# Designing a minibinder for a Burkholderia DUF7673 protein

How can a helical binder cover exposed hydrophobic side chains while accommodating the charges beside them? That is the problem at this site on a DUF7673 family protein from Burkholderia pseudomallei, where leucine, isoleucine and phenylalanine lie near acidic and basic residues.

Target: MHVPLADTTTIHHLLEIAHHLELPEGRAIADLFLAWWHSGTFGPFNLQRLNAFDAGLRHAVIDFLTAVEDGVTPAELGVLPDLEAIAGQRAAARTALH

Starting binder, 81 residues: SLDEEFKELARRIEALMPVAAKKIEETAGKDPDATEYYQKIYDLLSKMANRPKADAGQETEGAARRLARGQGIYEYLKALL

Predicted starting complex, target first:
């Protein structure tokens, strides 16, 4: 249990936003989490997509990146079911665009 | 080489840390939310500067991905400062 409580709360807040694929920030955060999950702890993601976010959301992203830099994994955060749900929602959204 | 690129990234990160520290000083006692924001940026830069030793000797695809990620995070944090 190496993840601070504040980081856990912030990361779950980001996960709630990631379920809202109708929002640009939701899609960006979903892609950020999926890149982290599918690419391991070092997956590439174009972080410049996040520059348009308001300061509060960027606070949360910095907390997430800090946890990732510390080597925290999705399993340690207990978020694998959320990531599976997000991946399914993202795949369905891409199919709907076709 | 990857080793040389990790060293260059560490140098750039270390050069950016005083910029973040100045932002902390400029906002201290005036804007607590901004101070906390810049403190988070400073703390992340510090962690990144100290990570290359843990990755030493990993001449793998994983090391290349970690380098690319670190370079991207650096550019993001630089843009915020």

All structures and outcomes here are computed, and none has experimental confirmation. Each mutant is made from and compared with the incumbent, the best design so far.

## Leu44 to Asn and Arg51 to Val

With these edits, would you expect a stronger or weaker binder?

Result: Much weaker, by prediction, with no reliable pose. In the incumbent, binder Leu44 rests on target Leu65, Thr66 and Glu69, while binder Arg51 forms salt bridges with Glu69 and Asp70. Losing either the hydrophobic contact or the charge pairing could be responsible.

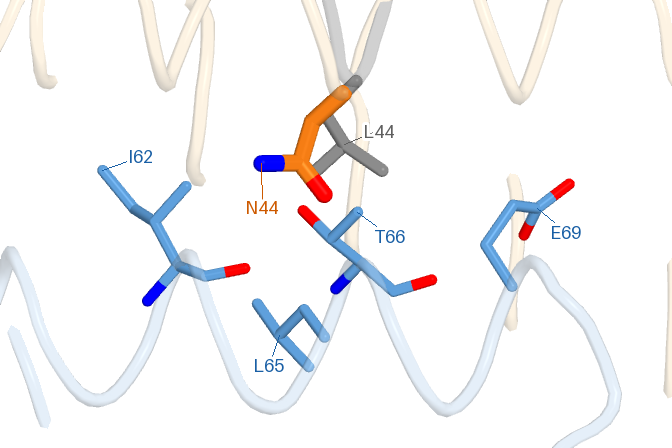
Leu44 to Asn, overlaid on the earlier pose near target Leu65, Thr66 and Glu69, with the old side chain gray, the new orange and target residues blue. Dashes in these pictures mark polar contacts in a single prediction; the discussion ignores those that don't recur across predictions.

## Tyr37 to Trp

Does this edit make the modelled binder stick better?

Result: No, predicted binding stays roughly where it was, and the incumbent remains. Both rings lie against target Arg58, His59 and Ile62. Tryptophan adds a hydrogen bond to the Arg58 backbone without evident benefit.

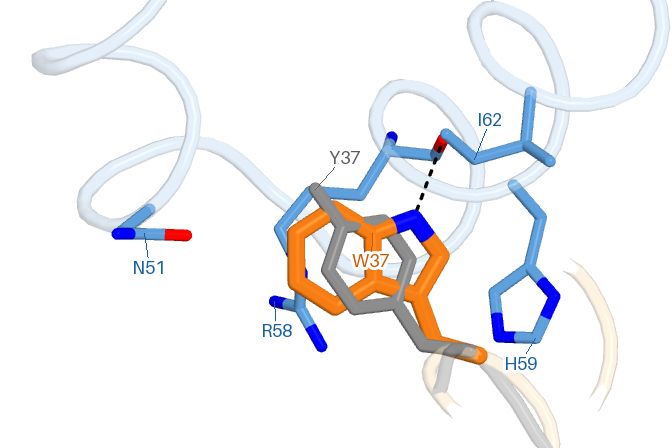
Tyr37 to Trp near target Arg58, His59 and Ile62.

## Met48 to His and Leu80 to Ile

Is predicted binding impaired by this pair?

Result: Yes, severely, and the model finds no convincing pose. Binder Met48 normally leans on target Glu69, and binder Leu80 grazes target Ile62. A rigid polar ring may replace methionine poorly, but the two effects cannot be separated.

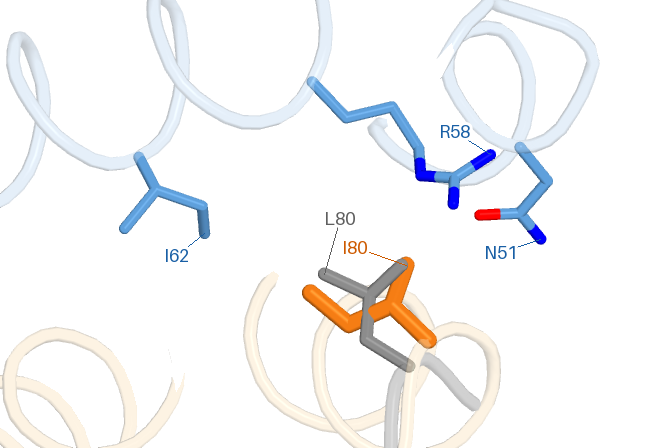
Leu80 to Ile near target Arg58 and Ile62.

## Leu44 to Asn and Arg66 to Ala

Would you expect this mutant to bind more strongly or more weakly?

Result: Far more weakly in the prediction, with its placement uncertain. Binder Arg66 has no lasting target contact, so suspicion falls on the polar asparagine facing target Leu65.

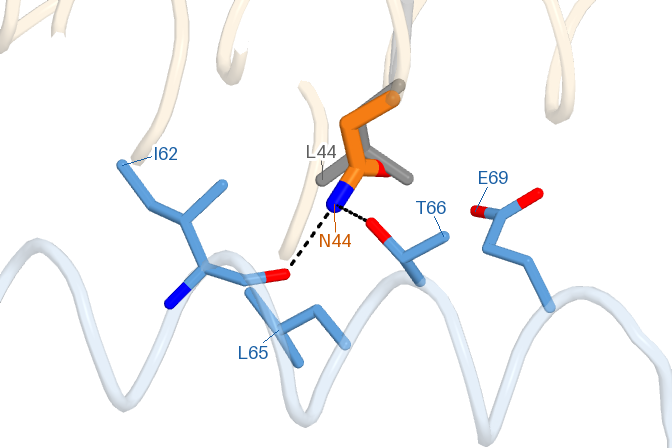
Leu44 to Asn near target Leu65, Thr66 and Glu69.

## Leu44 to Val

Does valine improve the predicted grip?

Result: No, it makes predicted binding much worse, leaving no dependable pose. Valine is hydrophobic but shorter, and may not reach across target Leu65, Thr66 and Glu69 as leucine does. It also favors helices less.

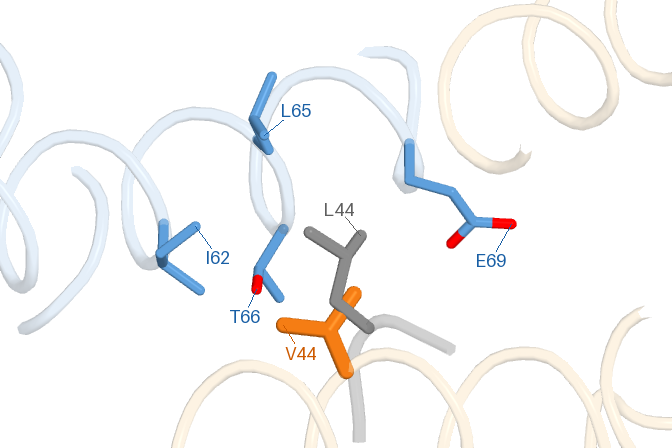
Leu44 to Val near target Leu65, Thr66 and Glu69.

## Met48 to Asp

Does modelled binding suffer from this edit?

Result: Yes, greatly, and no trustworthy pose emerges. Methionine lies against target Glu69, so aspartate would plausibly trade that packing for repulsion between negative charges.

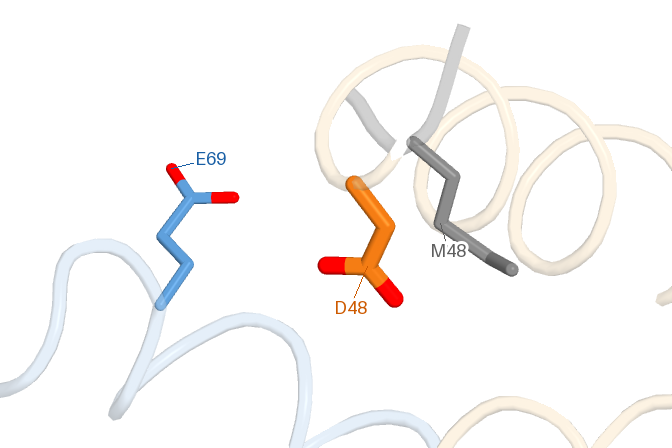
Met48 to Asp beside target Glu69.

## Met48 to Gln and Arg66 to Gln

Would you call this a stronger or weaker binder?

Result: Much weaker, as computed, without a settled pose. Glutamine is neutral, so repulsion from target Glu69 cannot explain every loss involving binder position 48. Methionine's nonpolar chain may matter, although the Arg66 edit could contribute.

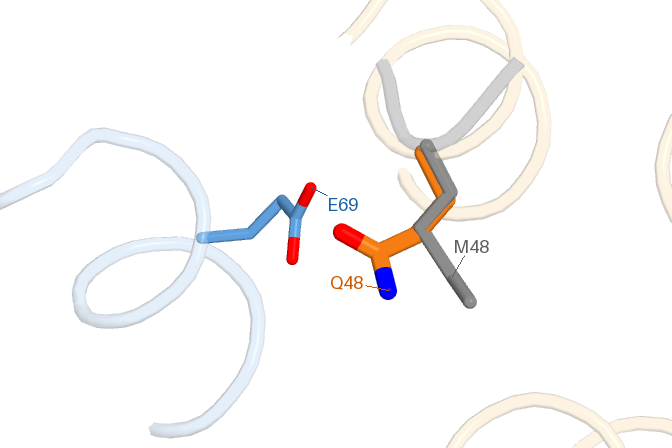
Met48 to Gln, overlaid on the earlier pose beside target Glu69.

## Glu36 to Arg and Gly72 to Lys

Do these edits help the modelled binder hold on?

Result: Yes, predicted binding improves, and both edits pass into the new incumbent. Binder Arg36 rests on target His59, as glutamate did. Binder Lys72 hydrogen-bonds to target Ser39, where glycine made no steady contact. Meanwhile, binder Asp33 gains contact with target Ala55, and binder Lys40 exchanges its hydrogen bond to His59 for packing.

The added positive charge may suit this acidic target, and replacing glycine may steady the binder's third helix. Neither edit can take sole credit.

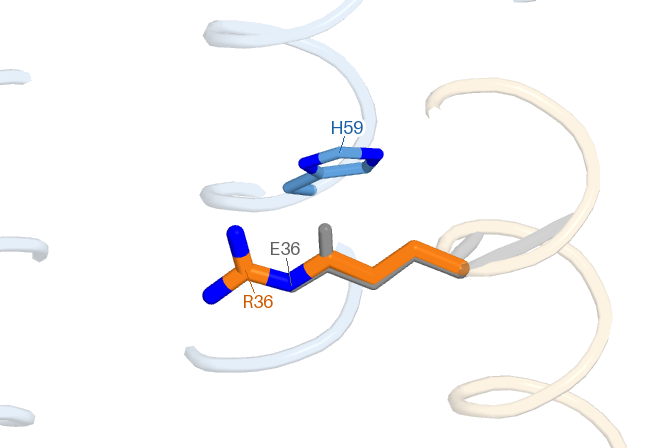
Glu36 to Arg beside target His59.

## Lys40 to Trp

Is predicted binding harmed by this edit?

Result: Yes, badly, with no reliable pose. Binder Lys40 lies along target His59 and Ile62 and forms a salt bridge with Asp63. Tryptophan cannot supply that charge and may be too bulky.

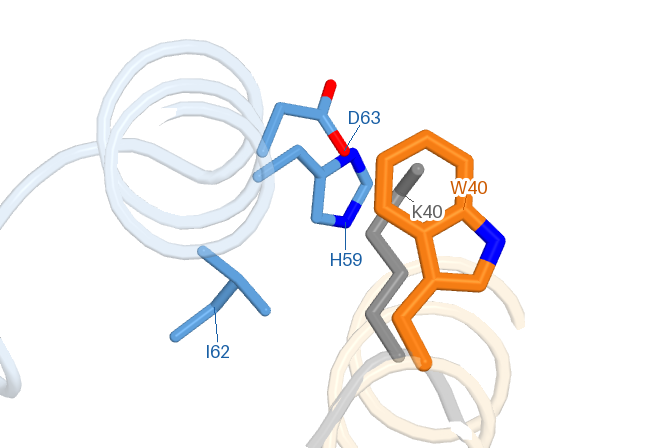
Lys40 to Trp, overlaid on the earlier pose near target His59, Ile62 and Asp63.

## Leu44 to Phe

Would you expect phenylalanine to strengthen or weaken binding?

Result: It sharply weakens predicted binding, and the pose becomes uncertain. A broad, flat ring probably fits poorly where leucine meets target Leu65, Thr66 and Glu69.

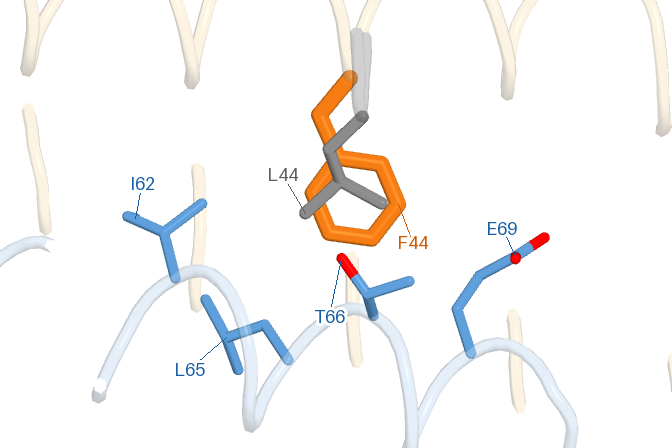
Leu44 to Phe near target Leu65, Thr66 and Glu69.

## Leu44 to Tyr and Ala79 to Met

Does this mutant stick better in the model?

Result: No, predicted binding is far worse, with no credible pose. Tyrosine likely shares phenylalanine's shape problem. Binder Ala79 only brushes target Gln48, and the effect of enlarging it is unresolved.

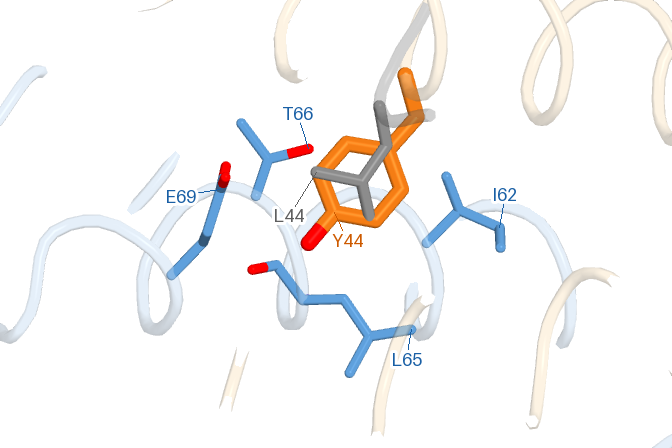
Leu44 to Tyr near target Leu65, Thr66 and Glu69.

## Leu44 to Asn

Is predicted binding impaired by this edit alone?

Result: Yes, heavily, again without a convincing pose. Asparagine needs no accompanying edit to do damage. Taken together, the replacements suggest that the patch around target Leu65 needs both leucine's shape and its hydrophobicity.

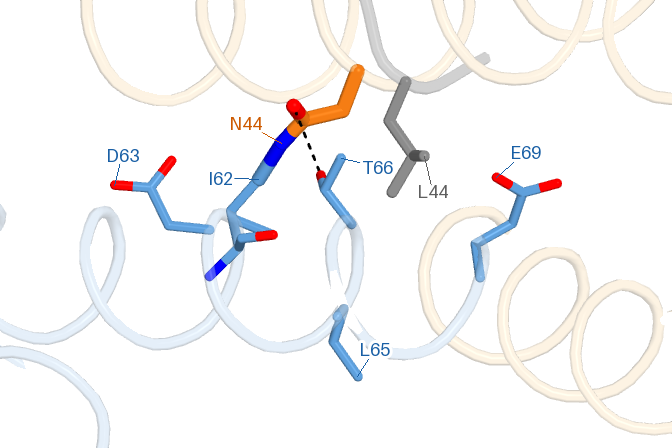
Leu44 to Asn near target Leu65, Thr66 and Glu69.

## Leu77 to Gln

Would you call this mutant stronger or weaker?

Result: Much weaker by prediction, with no dependable placement. Binder Leu77 makes only glancing contact with target Ile62 and Leu65, which hardly explains the loss. It may help hold the binder's own helices together.

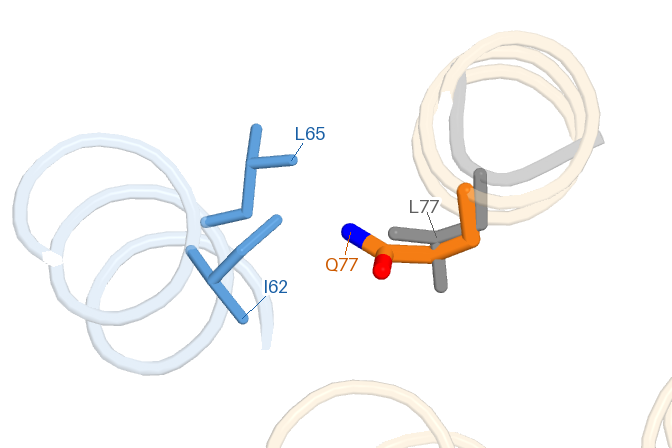
Leu77 to Gln, overlaid on the earlier pose near target Ile62 and Leu65.

## Leu44 to Phe and Lys47 to Met

Does this pair improve modelled binding?

Result: No, predicted binding falls steeply and the pose is unresolved. Methionine cannot make binder Lys47's salt bridge to target Asp70. However, Phe44 alone already causes a large loss, so the bridge's value remains unknown.

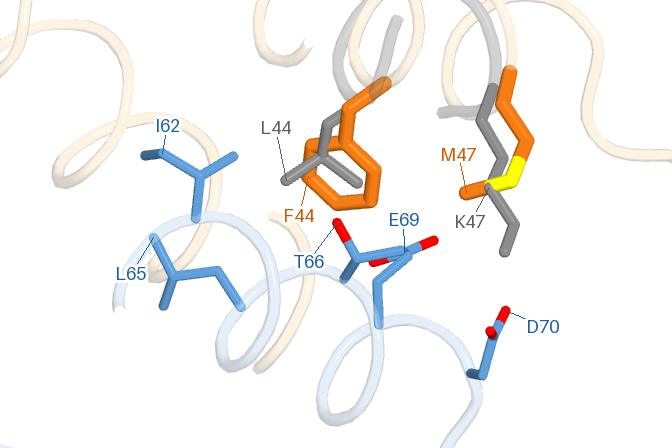
Leu44 to Phe and Lys47 to Met, overlaid on the earlier pose near target Leu65, Glu69 and Asp70.

## Tyr37 to Val and Lys47 to Glu

Is computed binding impaired by these edits?

Result: Yes, greatly, and the binder shifts. Its Val37 touches target Ala55 and Arg58 but loses the ring's contacts with His59 and Ile62. Its Glu47 puts a negative charge near target Asp70, replacing a salt bridge. Binder Asp33 also lets go of Ala55 and His59. Reduced packing and repulsion are both plausible causes.

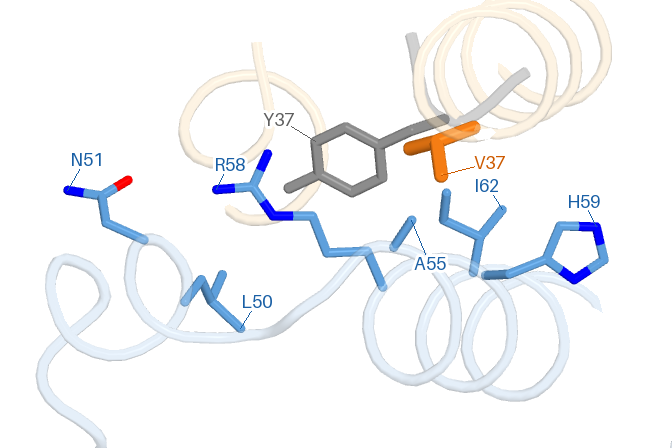
Tyr37 to Val near target Ala55, Arg58, His59 and Ile62.

## Tyr76 to Ile

Would you expect a stronger or weaker binder from this edit?

Result: Stronger, by prediction, and this mutant becomes the incumbent. Tyrosine touches target Leu32, Phe45, Leu47 and Leu65. Isoleucine gives up Leu32, keeps the others and adds Leu50. The smaller, wholly nonpolar side chain may settle better into this hydrophobic cluster.

The pose shifts, restoring binder Lys40's hydrogen bond to target His59 in place of packing. Binder Lys47 now touches target Glu69, and binder Ala68 meets target Thr41. Binder Asp33 leaves target Ala55, and binder Arg69 loses a hydrogen bond to the target's Val68 backbone.

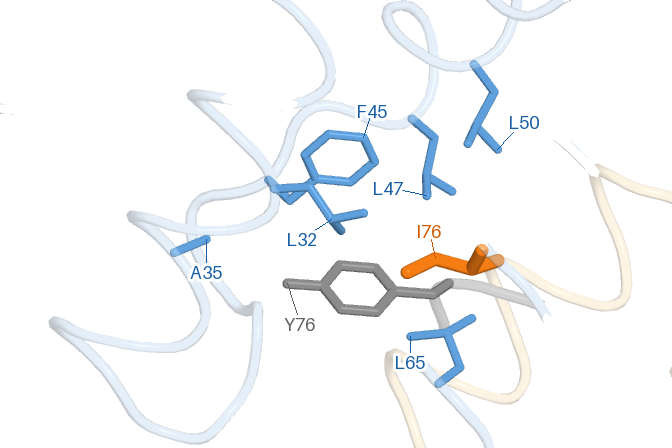
Tyr76 to Ile near target Phe45, Leu47, Leu50 and Leu65.

## Glu5 to Arg and Gly62 to Pro

Does this mutant hold the target better in the model?

Result: No, predicted binding is much worse. Neither binder position steadily touches the target, before or after. Binder Arg69 gains contact with target Val68, but binder Lys47 stops packing against target Glu69, and binder Arg51 and Lys72 lose hydrogen bonds to the backbones of target Glu69 and Gly43, respectively. Proline may distort the third helix, though its effect is not isolated.

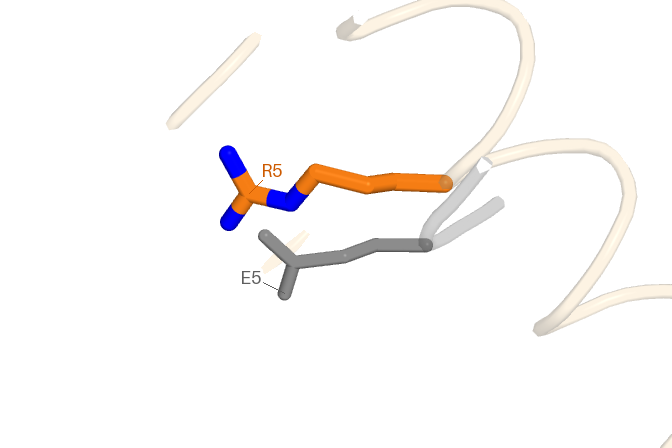
Glu5 to Arg, with no target residue close enough to be drawn.

## What this target wants

The best design carries Glu36 to Arg, Gly72 to Lys and Tyr76 to Ile. It is predicted to bind far better than the start, and its interface is modelled with confidence.

Final binder: SLDEEFKELARRIEALMPVAAKKIEETAGKDPDATRYYQKIYDLLSKMANRPKADAGQETEGAARRLARGQKIYEILKALL

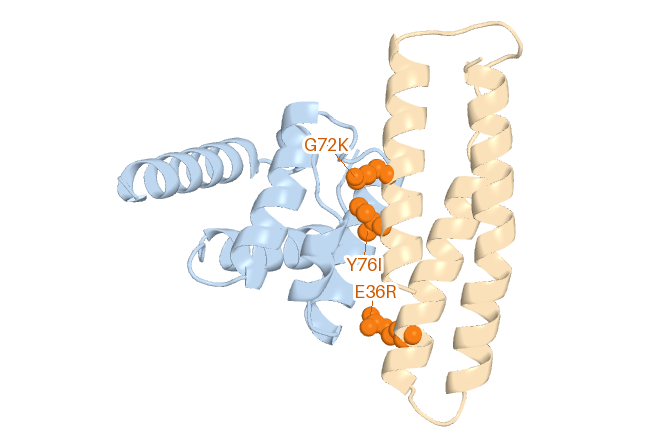
The final complex, with the target pale blue, the binder pale orange and the changed side chains as orange spheres.

On the binder's second helix, the predictions favor leucine at 44 against target Leu65 and Thr66, methionine at 48 against Glu69, and an aromatic ring at 37 over Arg58, His59 and Ile62. On the third, they favor isoleucine over tyrosine at 76, among target Phe45, Leu47, Leu50 and Leu65, with leucine retained at binder position 77.

Around this packing, the favored design places positive side chains: binder Lys40 pairs with target Asp63, Lys47 with Asp70, and Arg51 with Glu69. Binder Arg36 rests on target His59, while binder Lys72 ends up hydrogen-bonded to the backbones of target Gly43 and Phe45. Of these positive residues, only Lys40 is tested alone.

The predictions argue against smaller, aromatic or polar replacements for binder Leu44, tryptophan at 40, aspartate at 48 and glutamine at 77. Less certainly, they discourage negative charge facing target Asp70 and proline within the binder's third helix.